Student: Which surface of the target, a DUF1697 domain-containing protein, does this minibinder cover? Here are the sequences.

Target: MNDYVALLHSIVLGPGKRLIMADLRALAEELGFAECKTLVATGNLVFCAEAAPVREIEDRLERAFETRFGRHVDILVRSGRDWLKLAADNPFPHGNPPDVCVRVMREPLDENVLGLFDKSRQREEVAVVGGDLWIDFRGKPSESRLLSVLTTKRLGIGTTRNANTVNGLAEMLR

Starting binder: DIEELKKEIMEVLKEKGVEPDLIDLMEEFMEVSDEEVIYALLEMMKGMNKEDIEKLIRKLYYAYFIQ

Co-folded model of the target and the binder:
């Protein structure tokens, strides 16, 4: 049995309808996952399961989600061990935690993607660490021109969380 | 229909001269939004200038995708 973290890219199910975290936990329990817990209401799940390739767990969750809720959502999974390493390897540990974010990638990024930020970057700092993209916005993220790069079209499948969420999930694994 | 609303938003954004990168950002936002939100945004954007639309797009993306 290994610990895992799953991140949903969206919790919107339809007009005026959002996923309830109790239903997300129930979905995971129906798959046979144990110790299912959620952090906040934005689609962050921690659970225990038999060891399997992360892509297989992502596929199982995505298929079950679509069957249960009627729409597809990208779900990014990391083992508990890899999540603890991701959290520890934050290249901006002195930044303001709500303004430090990571895009957790399905396919690892090459450092060459940092060039996509050259046109838009001002005071922000960016780094690729372990194939994931870290940003310290060094100011209000909602005012940053870098947001236009953080898309599936530009970077591939992934989802973004701030450092408070990253660390909160890490604490739940301990 | 949500697909027709998405097409109308894209036409408004292009007509207003919104930066292509922000049009792409709006497109990703609309894939996770409901029809009522998209309709309201379309009506708002018709009366907005380019700069205010671009600020709105960034705020929406941040509010929905950075947790």
């Amino acid at each position: 049995m290994n610990d895992y973290v799953a991140l949903l890219h969206s919790i919107v199910l339809g007009p005026g309808k959002r996923l309830i975290m109790a239903d997300l936990r129930a979905l995971a329990e129906e798959l046979g996952f144990a110790e299912c817990k959620t952090l906040v209401a934005t689609g962050n799940l921690v659970f225990c399961a038999e060891a399997a390739p992360v892509r297989e767990i992502e596929d199982r969750l995505e298929r079950a989600f679509e069957t249960r809720f009627g729409r597809h959502v990208d779900i990014l999974v990391r083992s508990g061990r890899d999540w603890l390493k991701l959290a520890a390897d934050n290249p901006f540990p002195h930044g303001n935690p709500p303004d430090v974010c990571v895009r957790v990638m399905r396919e690892p990024l090459d450092e060459n993607v940092l060039g996509l930020f050259d046109k838009s970057r001002q005071r922000e700092e960016v780094a690729v660490v372990g194939g994931d993209l870290w940003i310290d916005f060094r100011g209000k993220p909602s005012e940053s021109r870098l947001l236009s790069v953080l898309t599936t079209k530009r970077l591939g499948i992934g989802t973004t969380r701030n450092a408070n969420t990253v660390n909160g999930l890490a604490e739940m694994l301990r | 229909d949500i697909e027709e609303l998405k097409k109308e938003i894209m036409e408004v954004l292009k007509e207003k001269g919104v930066e292509p990168d922000l049009i792409d950002l709006m497109e990703e936002f609309m894939e996770v939004s409901d029809e009522e939100v998209i309709y309201a945004l379309l009506e708002m954007m018709k009366g907005m200038n380019k700069e205010d639309i671009e600020k709105l797009i960034r705020k929406l993306y941040y509010a929905y995708f950075i947790q």

Tutor: It covers a helical stretch from P141 to R154, loops around H9 to G16, and a strand carrying T160 and R161, mainly using its own helices 2 and 4 and its tail. All structures and binding effects here are computed, not measured. We compare each variant with the reference, the best design so far.

Student: What does D21F do in the binder's helix 2?

Tutor: It is expected to enhance affinity greatly, and becomes the reference. Aspartate forms a salt bridge with the target's R154, whereas phenylalanine packs against S148. Covering that surface with a ring seems worth more than the charge pair, though neighboring contacts also rearrange.

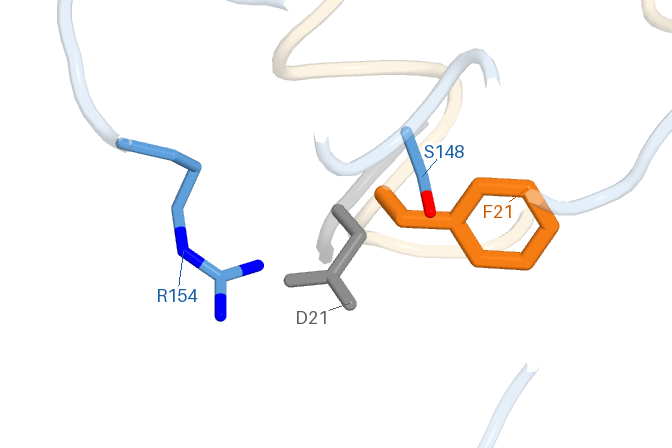
D21F beside the target's S148 and R154, with the old side chain gray, the new one orange and target residues blue. Dashes in these pictures mark polar contacts in a single prediction; the text counts only contacts that most of the models share.

Student: And P20E, R58L and Q67H together?

Tutor: They are predicted to be harmful. Position 20 has no steady contact either way. In helix 4, L58 trades arginine's hydrogen bond to the target's S144 backbone for packing on L147. At the tail, H67 lacks glutamine's hydrogen bonds to the target's T160 and R161, a possible cost.

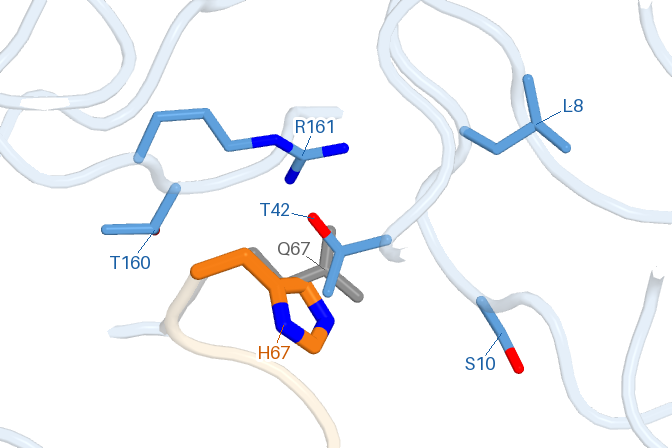
Q67H near the target's T42, T160 and R161.

Student: What about Y62R in helix 4?

Tutor: Expect a large reduction in affinity. Tyrosine rests on the target's P141 and S142; with arginine, no reliable binding arrangement emerges. A flexible, charged chain probably substitutes poorly for a ring against proline.

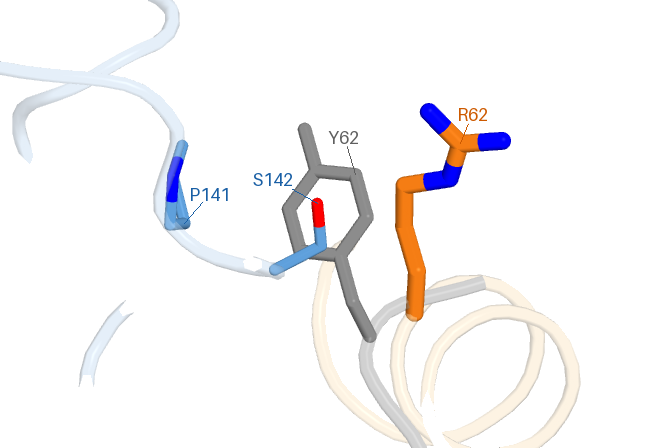
Y62R with the target's P141 and S142.

Student: How does L22F fare with Q67H?

Tutor: The pair is predicted to be very harmful. Neither residue at 22, in helix 2, touches the target steadily. H67 again lacks the hydrogen bonds to the target's T160 and R161, but the contacts don't explain so large a drop.

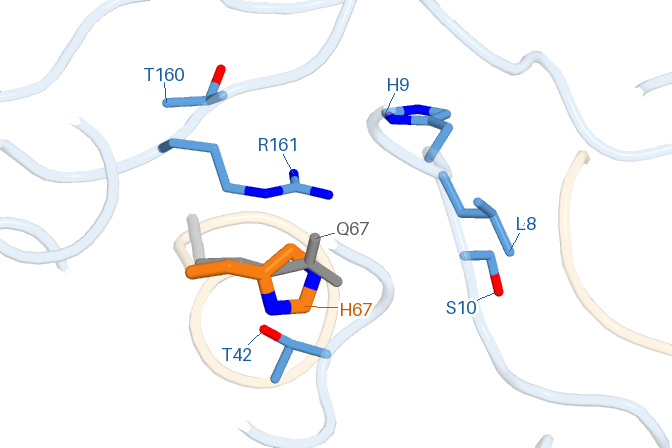
Q67H among the target's H9, T42, T160 and R161.

Student: Suppose Q67H comes with I9V and L25A?

Tutor: This combination is expected to enhance affinity and becomes the reference. The binder's position 9, in helix 1, makes no steady contact. A25 gives up leucine's packing on the target's L147 and S148, perhaps letting helix 2 settle, since F21 now reaches V149 and R154. H67 keeps the backbone bond to the target's T160 here. No mutation can claim the credit alone.

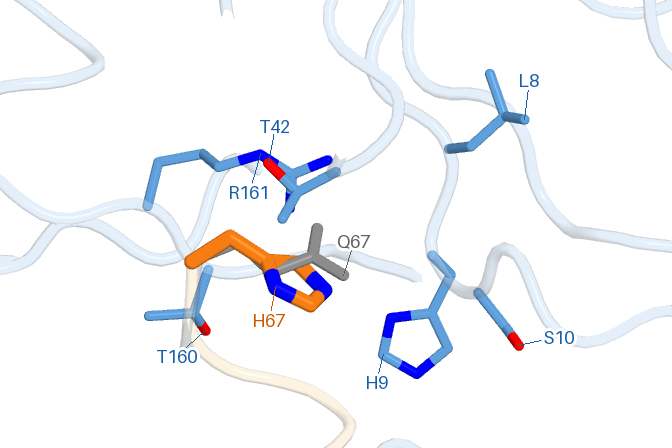
Q67H alongside the target's T42, T160 and R161.

Student: What follows from E28G with Y62M?

Tutor: Predicted affinity falls sharply. In helix 2, glycine loses glutamate's hydrogen bonds to the target's H9 and T152, and may loosen the helix. M62 still meets the target's P141 and S142, but the binder shifts and F21 loses its former partners.

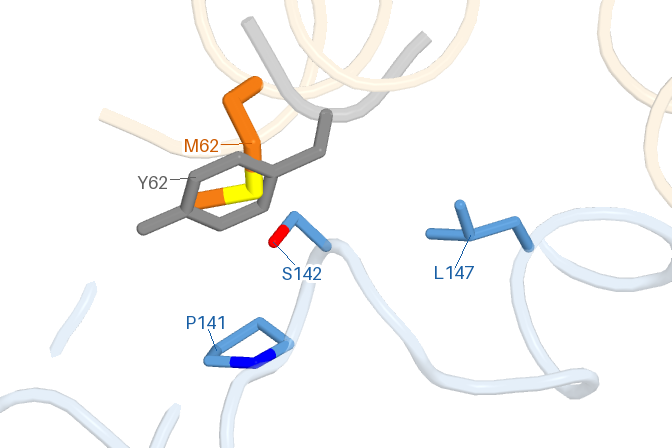
Y62M near the target's P141, S142 and L147.

Student: And D24W plus F65N?

Tutor: These are predicted to be highly harmful, leaving no dependable model of the complex. They remove helix 2's salt bridges from D24 to the target's K153 and R154, and helix 4's ring against H9. Either loss could be responsible.

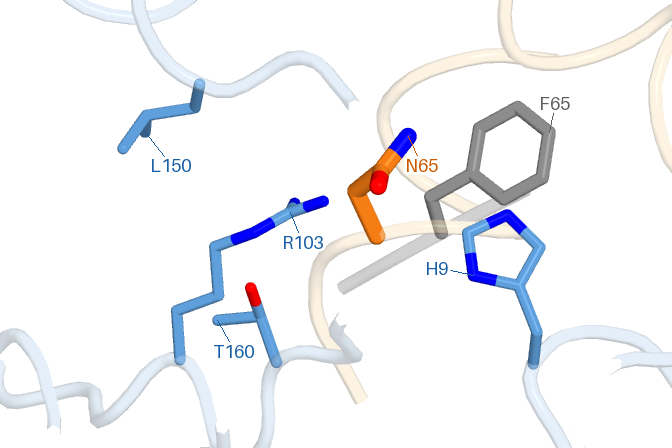
F65N with the target's H9, L150 and T160.

Student: How about R58K and Y62F?

Tutor: Together they are expected to reduce affinity greatly. Lysine packs on the target's L147 instead of R145, remaining positive, while F62 keeps tyrosine's contacts with P141 and S142. The missing hydroxyl might matter, but these contacts leave the drop unexplained.

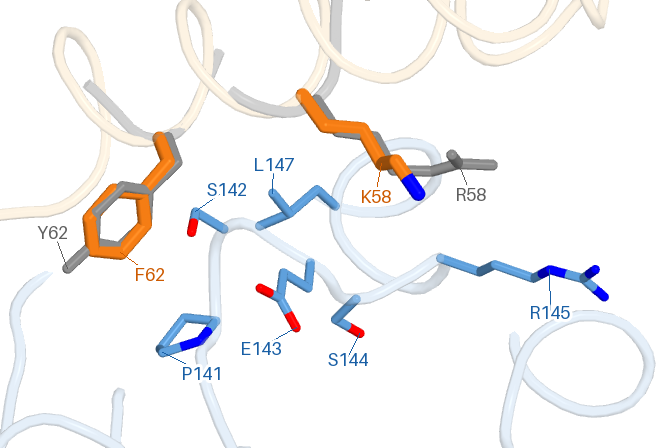
R58K and Y62F beside the target's P141, S142, R145 and L147.

Student: What if Y62F accompanies H67R?

Tutor: That is predicted to be harmful. F62 packs as tyrosine does. R67 adds hydrogen bonds to the target's backbone at L8, H9 and T42, but brings positive charge close to R161, which may offset them.

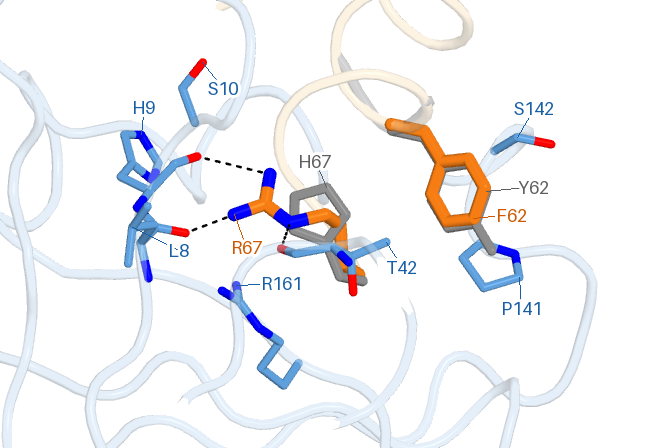
H67R and Y62F with the target's H9, T42, P141 and R161.

Student: What do L41A and R58L do?

Tutor: They are predicted to be helpful, and both enter the reference. Position 41, in helix 3, has no steady target contact. Leucine at 58 removes a positive charge beside the target's R145 and packs on S144, R145 and L147, while the binder's E54 gains a salt bridge to R145. Relieved repulsion is plausible, although R58L is never tested alone and also appears in an earlier losing combination.

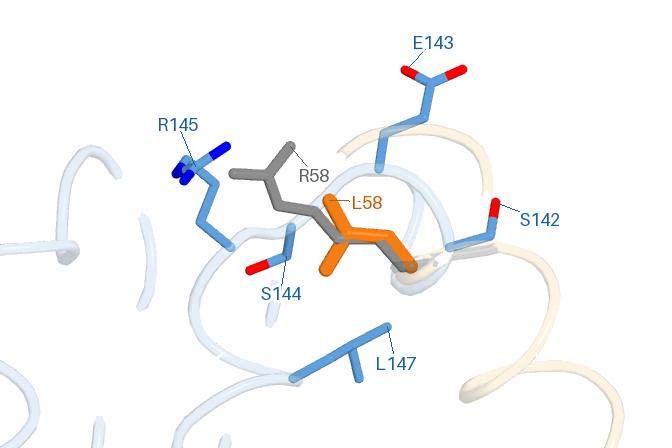
R58L beside the target's S144, R145 and L147.

Student: And P20E with Y61F?

Tutor: Affinity is expected to rise, so this becomes the reference. Proline only grazes the target's R154, whereas E20 now forms a salt bridge with it, which it doesn't in its earlier combination. In helix 4, F61 loses tyrosine's hydrogen bond to the target's L150 backbone but still packs on L150 and T151, so the hydroxyl appears dispensable.

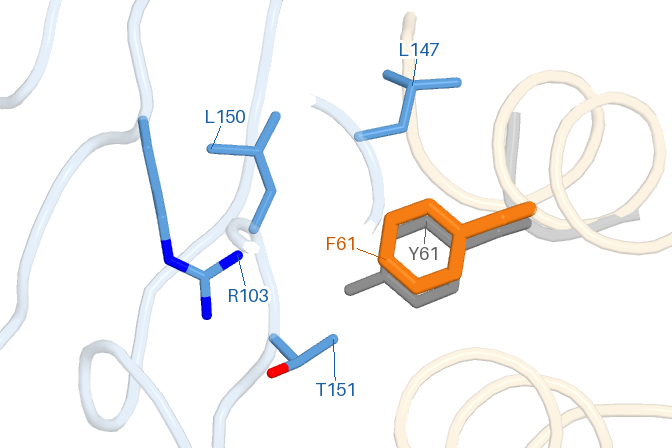
Y61F near the target's L150 and T151.

Student: What happens with F21W, I66T and H67Y?

Tutor: The trio is predicted to be very harmful, and the binder finds no convincing placement. In the reference, F21 lies against the target's S148, V149 and R154, I66 against L147 and T160, and H67 against T42 and R161. Larger rings may crowd these sites, and threonine offers less nonpolar surface.

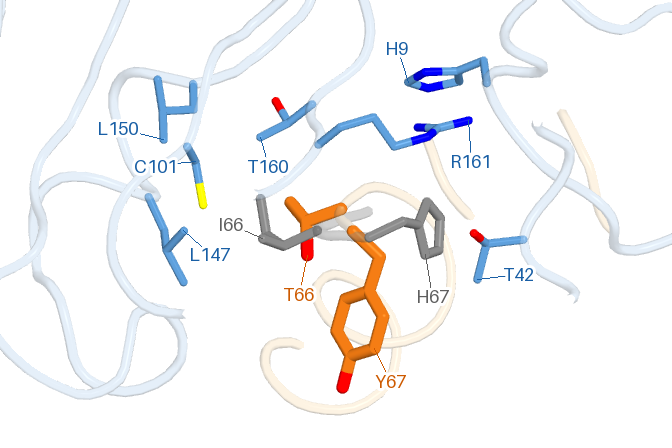
H67Y and I66T with the target's T42, L147, T160 and R161.

Student: How do E28I and I66N compare with the reference?

Tutor: They are expected to reduce affinity severely, with no trustworthy docking. Isoleucine cannot make E28's hydrogen bonds to the target's H9 and T152, and asparagine puts a polar group where the tail meets L147. Both could contribute.

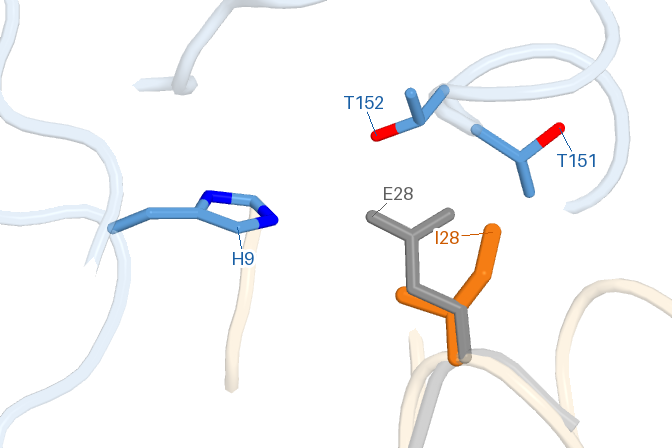
E28I, overlaid on the reference's pose, with the target's H9, T151 and T152.

Student: What about L58Q, F61L and Y64G, all in helix 4?

Tutor: The predicted harm is large. Q58 swaps leucine's packing for hydrogen bonds to the target's S142 and S144 backbone. L61 moves from the target's L150 and T151 to L147 and S148, and G64 loses tyrosine's packing on V12 and hydrogen bond to R18. The helix probably fits less snugly.

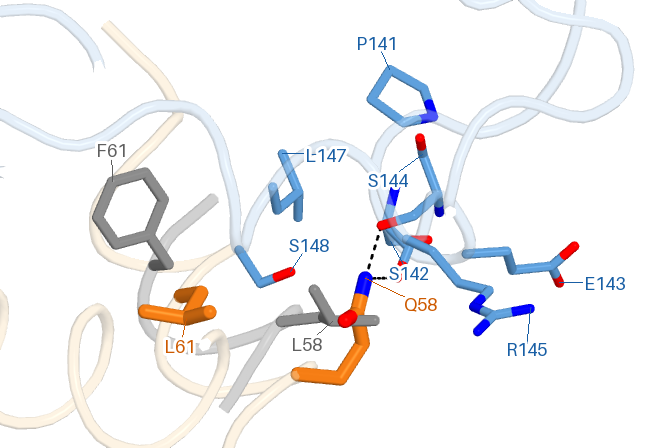
L58Q and F61L near the target's S142, S144, L147 and S148.

Student: And D34E with F61N?

Tutor: This variant is expected to reduce affinity. In the loop after helix 2, E34 gains contacts with the target's V12, G14 and G16 but loses aspartate's salt bridge to R18. N61 abandons the packing on the target's L150 and T151, another likely cost.

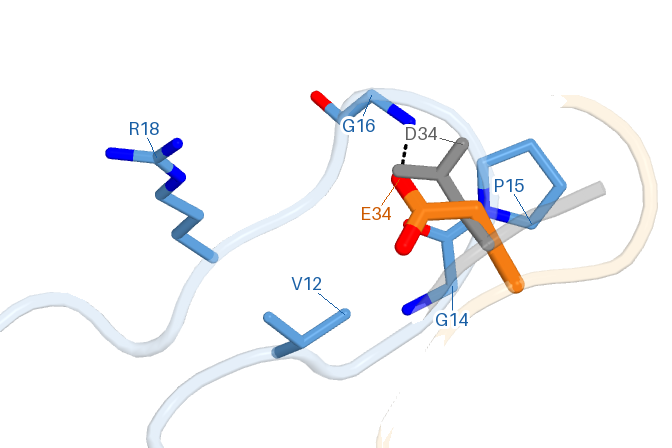
D34E along the target's V12, G14, P15, G16 and R18.

Student: What does E28L do alone?

Tutor: It is predicted to be extremely harmful, and the binder's placement becomes uncertain. Leucine is similar in size but cannot hydrogen-bond to the target's H9 and T152. This isolates position 28 and suggests that the glycine and isoleucine variants suffer the same loss.

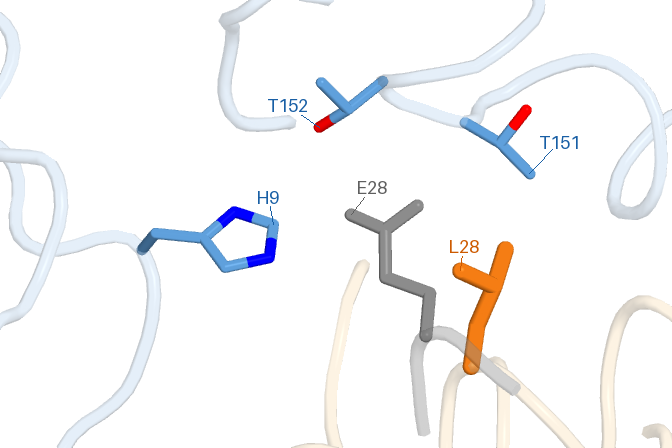
E28L with the target's H9, T151 and T152.

Student: And E31A, further along helix 2?

Tutor: That is predicted to be harmless, with no clear gain, so the reference stays. E31's backbone hydrogen bond to the target's R71 disappears and alanine makes no steady contact, suggesting this position contributes little.

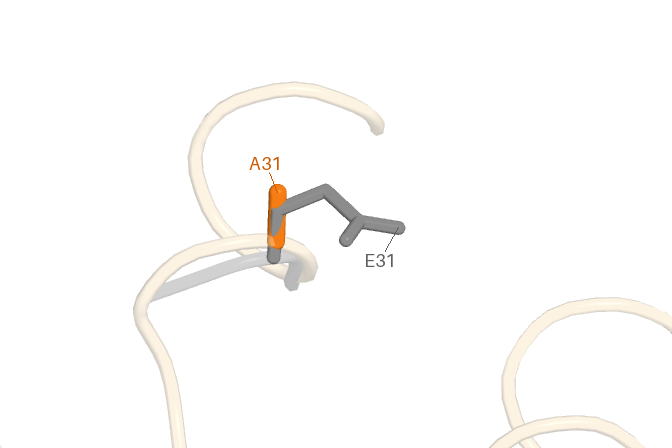
E31A, with no target residue close enough to draw.

Student: How does D34F fare with Y62F?

Tutor: Expected affinity drops. F34 spreads over the target's V12 to P15 and R71, and F62 adds L147 to its contacts, yet the target's R18 loses its bonds to the binder's D34 and Y64. Extra packing may not repay that, though Y62F could also contribute.

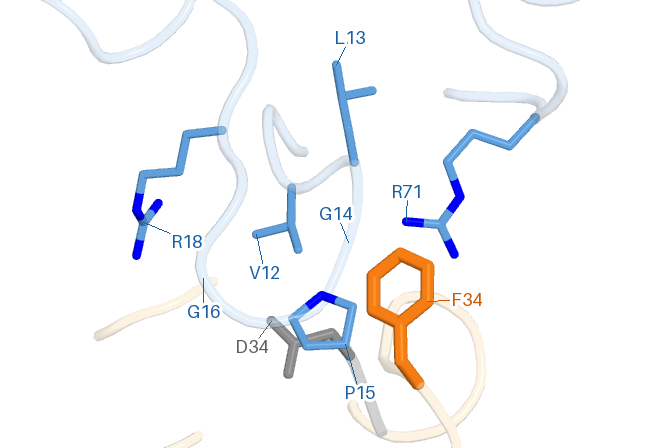
D34F near the target's V12, P15, R18 and R71.

Student: Which design is best overall?

Tutor: The one carrying I9V, P20E, D21F, L25A, L41A, R58L, Y61F and Q67H. It is expected to bind far more strongly than the start, with a confidently modelled interface.

Its sequence is: DIEELKKEVMEVLKEKGVEEFLIDAMEEFMEVSDEEVIYAALEMMKGMNKEDIEKLILKLFYAYFIH

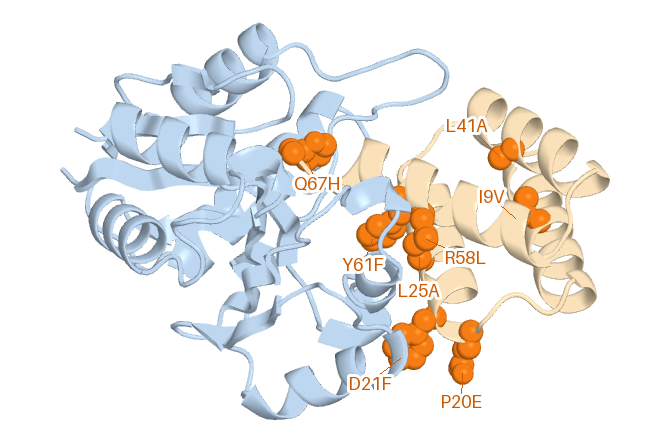
The whole complex, with the target pale blue, the binder pale orange and side chains differing from the start as orange spheres.

Student: So what does this target want from a binder?

Tutor: The predictions favor nonpolar packing along its helical stretch, bordered by acidic groups. The clearest evidence supports phenylalanine at binder position 21 against the target's S148 and V149, glutamate at 28 bonding to H9 and T152, and tyrosine at 62 on P141.

Combined mutations suggest keeping the binder's L58, F61, Y64, F65 and I66 for packing, and H67 against the target's T42 and R161. Acidic side chains at binder positions 20, 24, 34 and 54 complement the target's R154, K153, R18 and R145.

The predictions disfavor nonpolar residues at binder position 28 and arginine at 62. More tentatively, avoid positive charge near the target's R145 or R161, small polar replacements at the packing positions, and even phenylalanine at 62, since every combination containing it fares worse.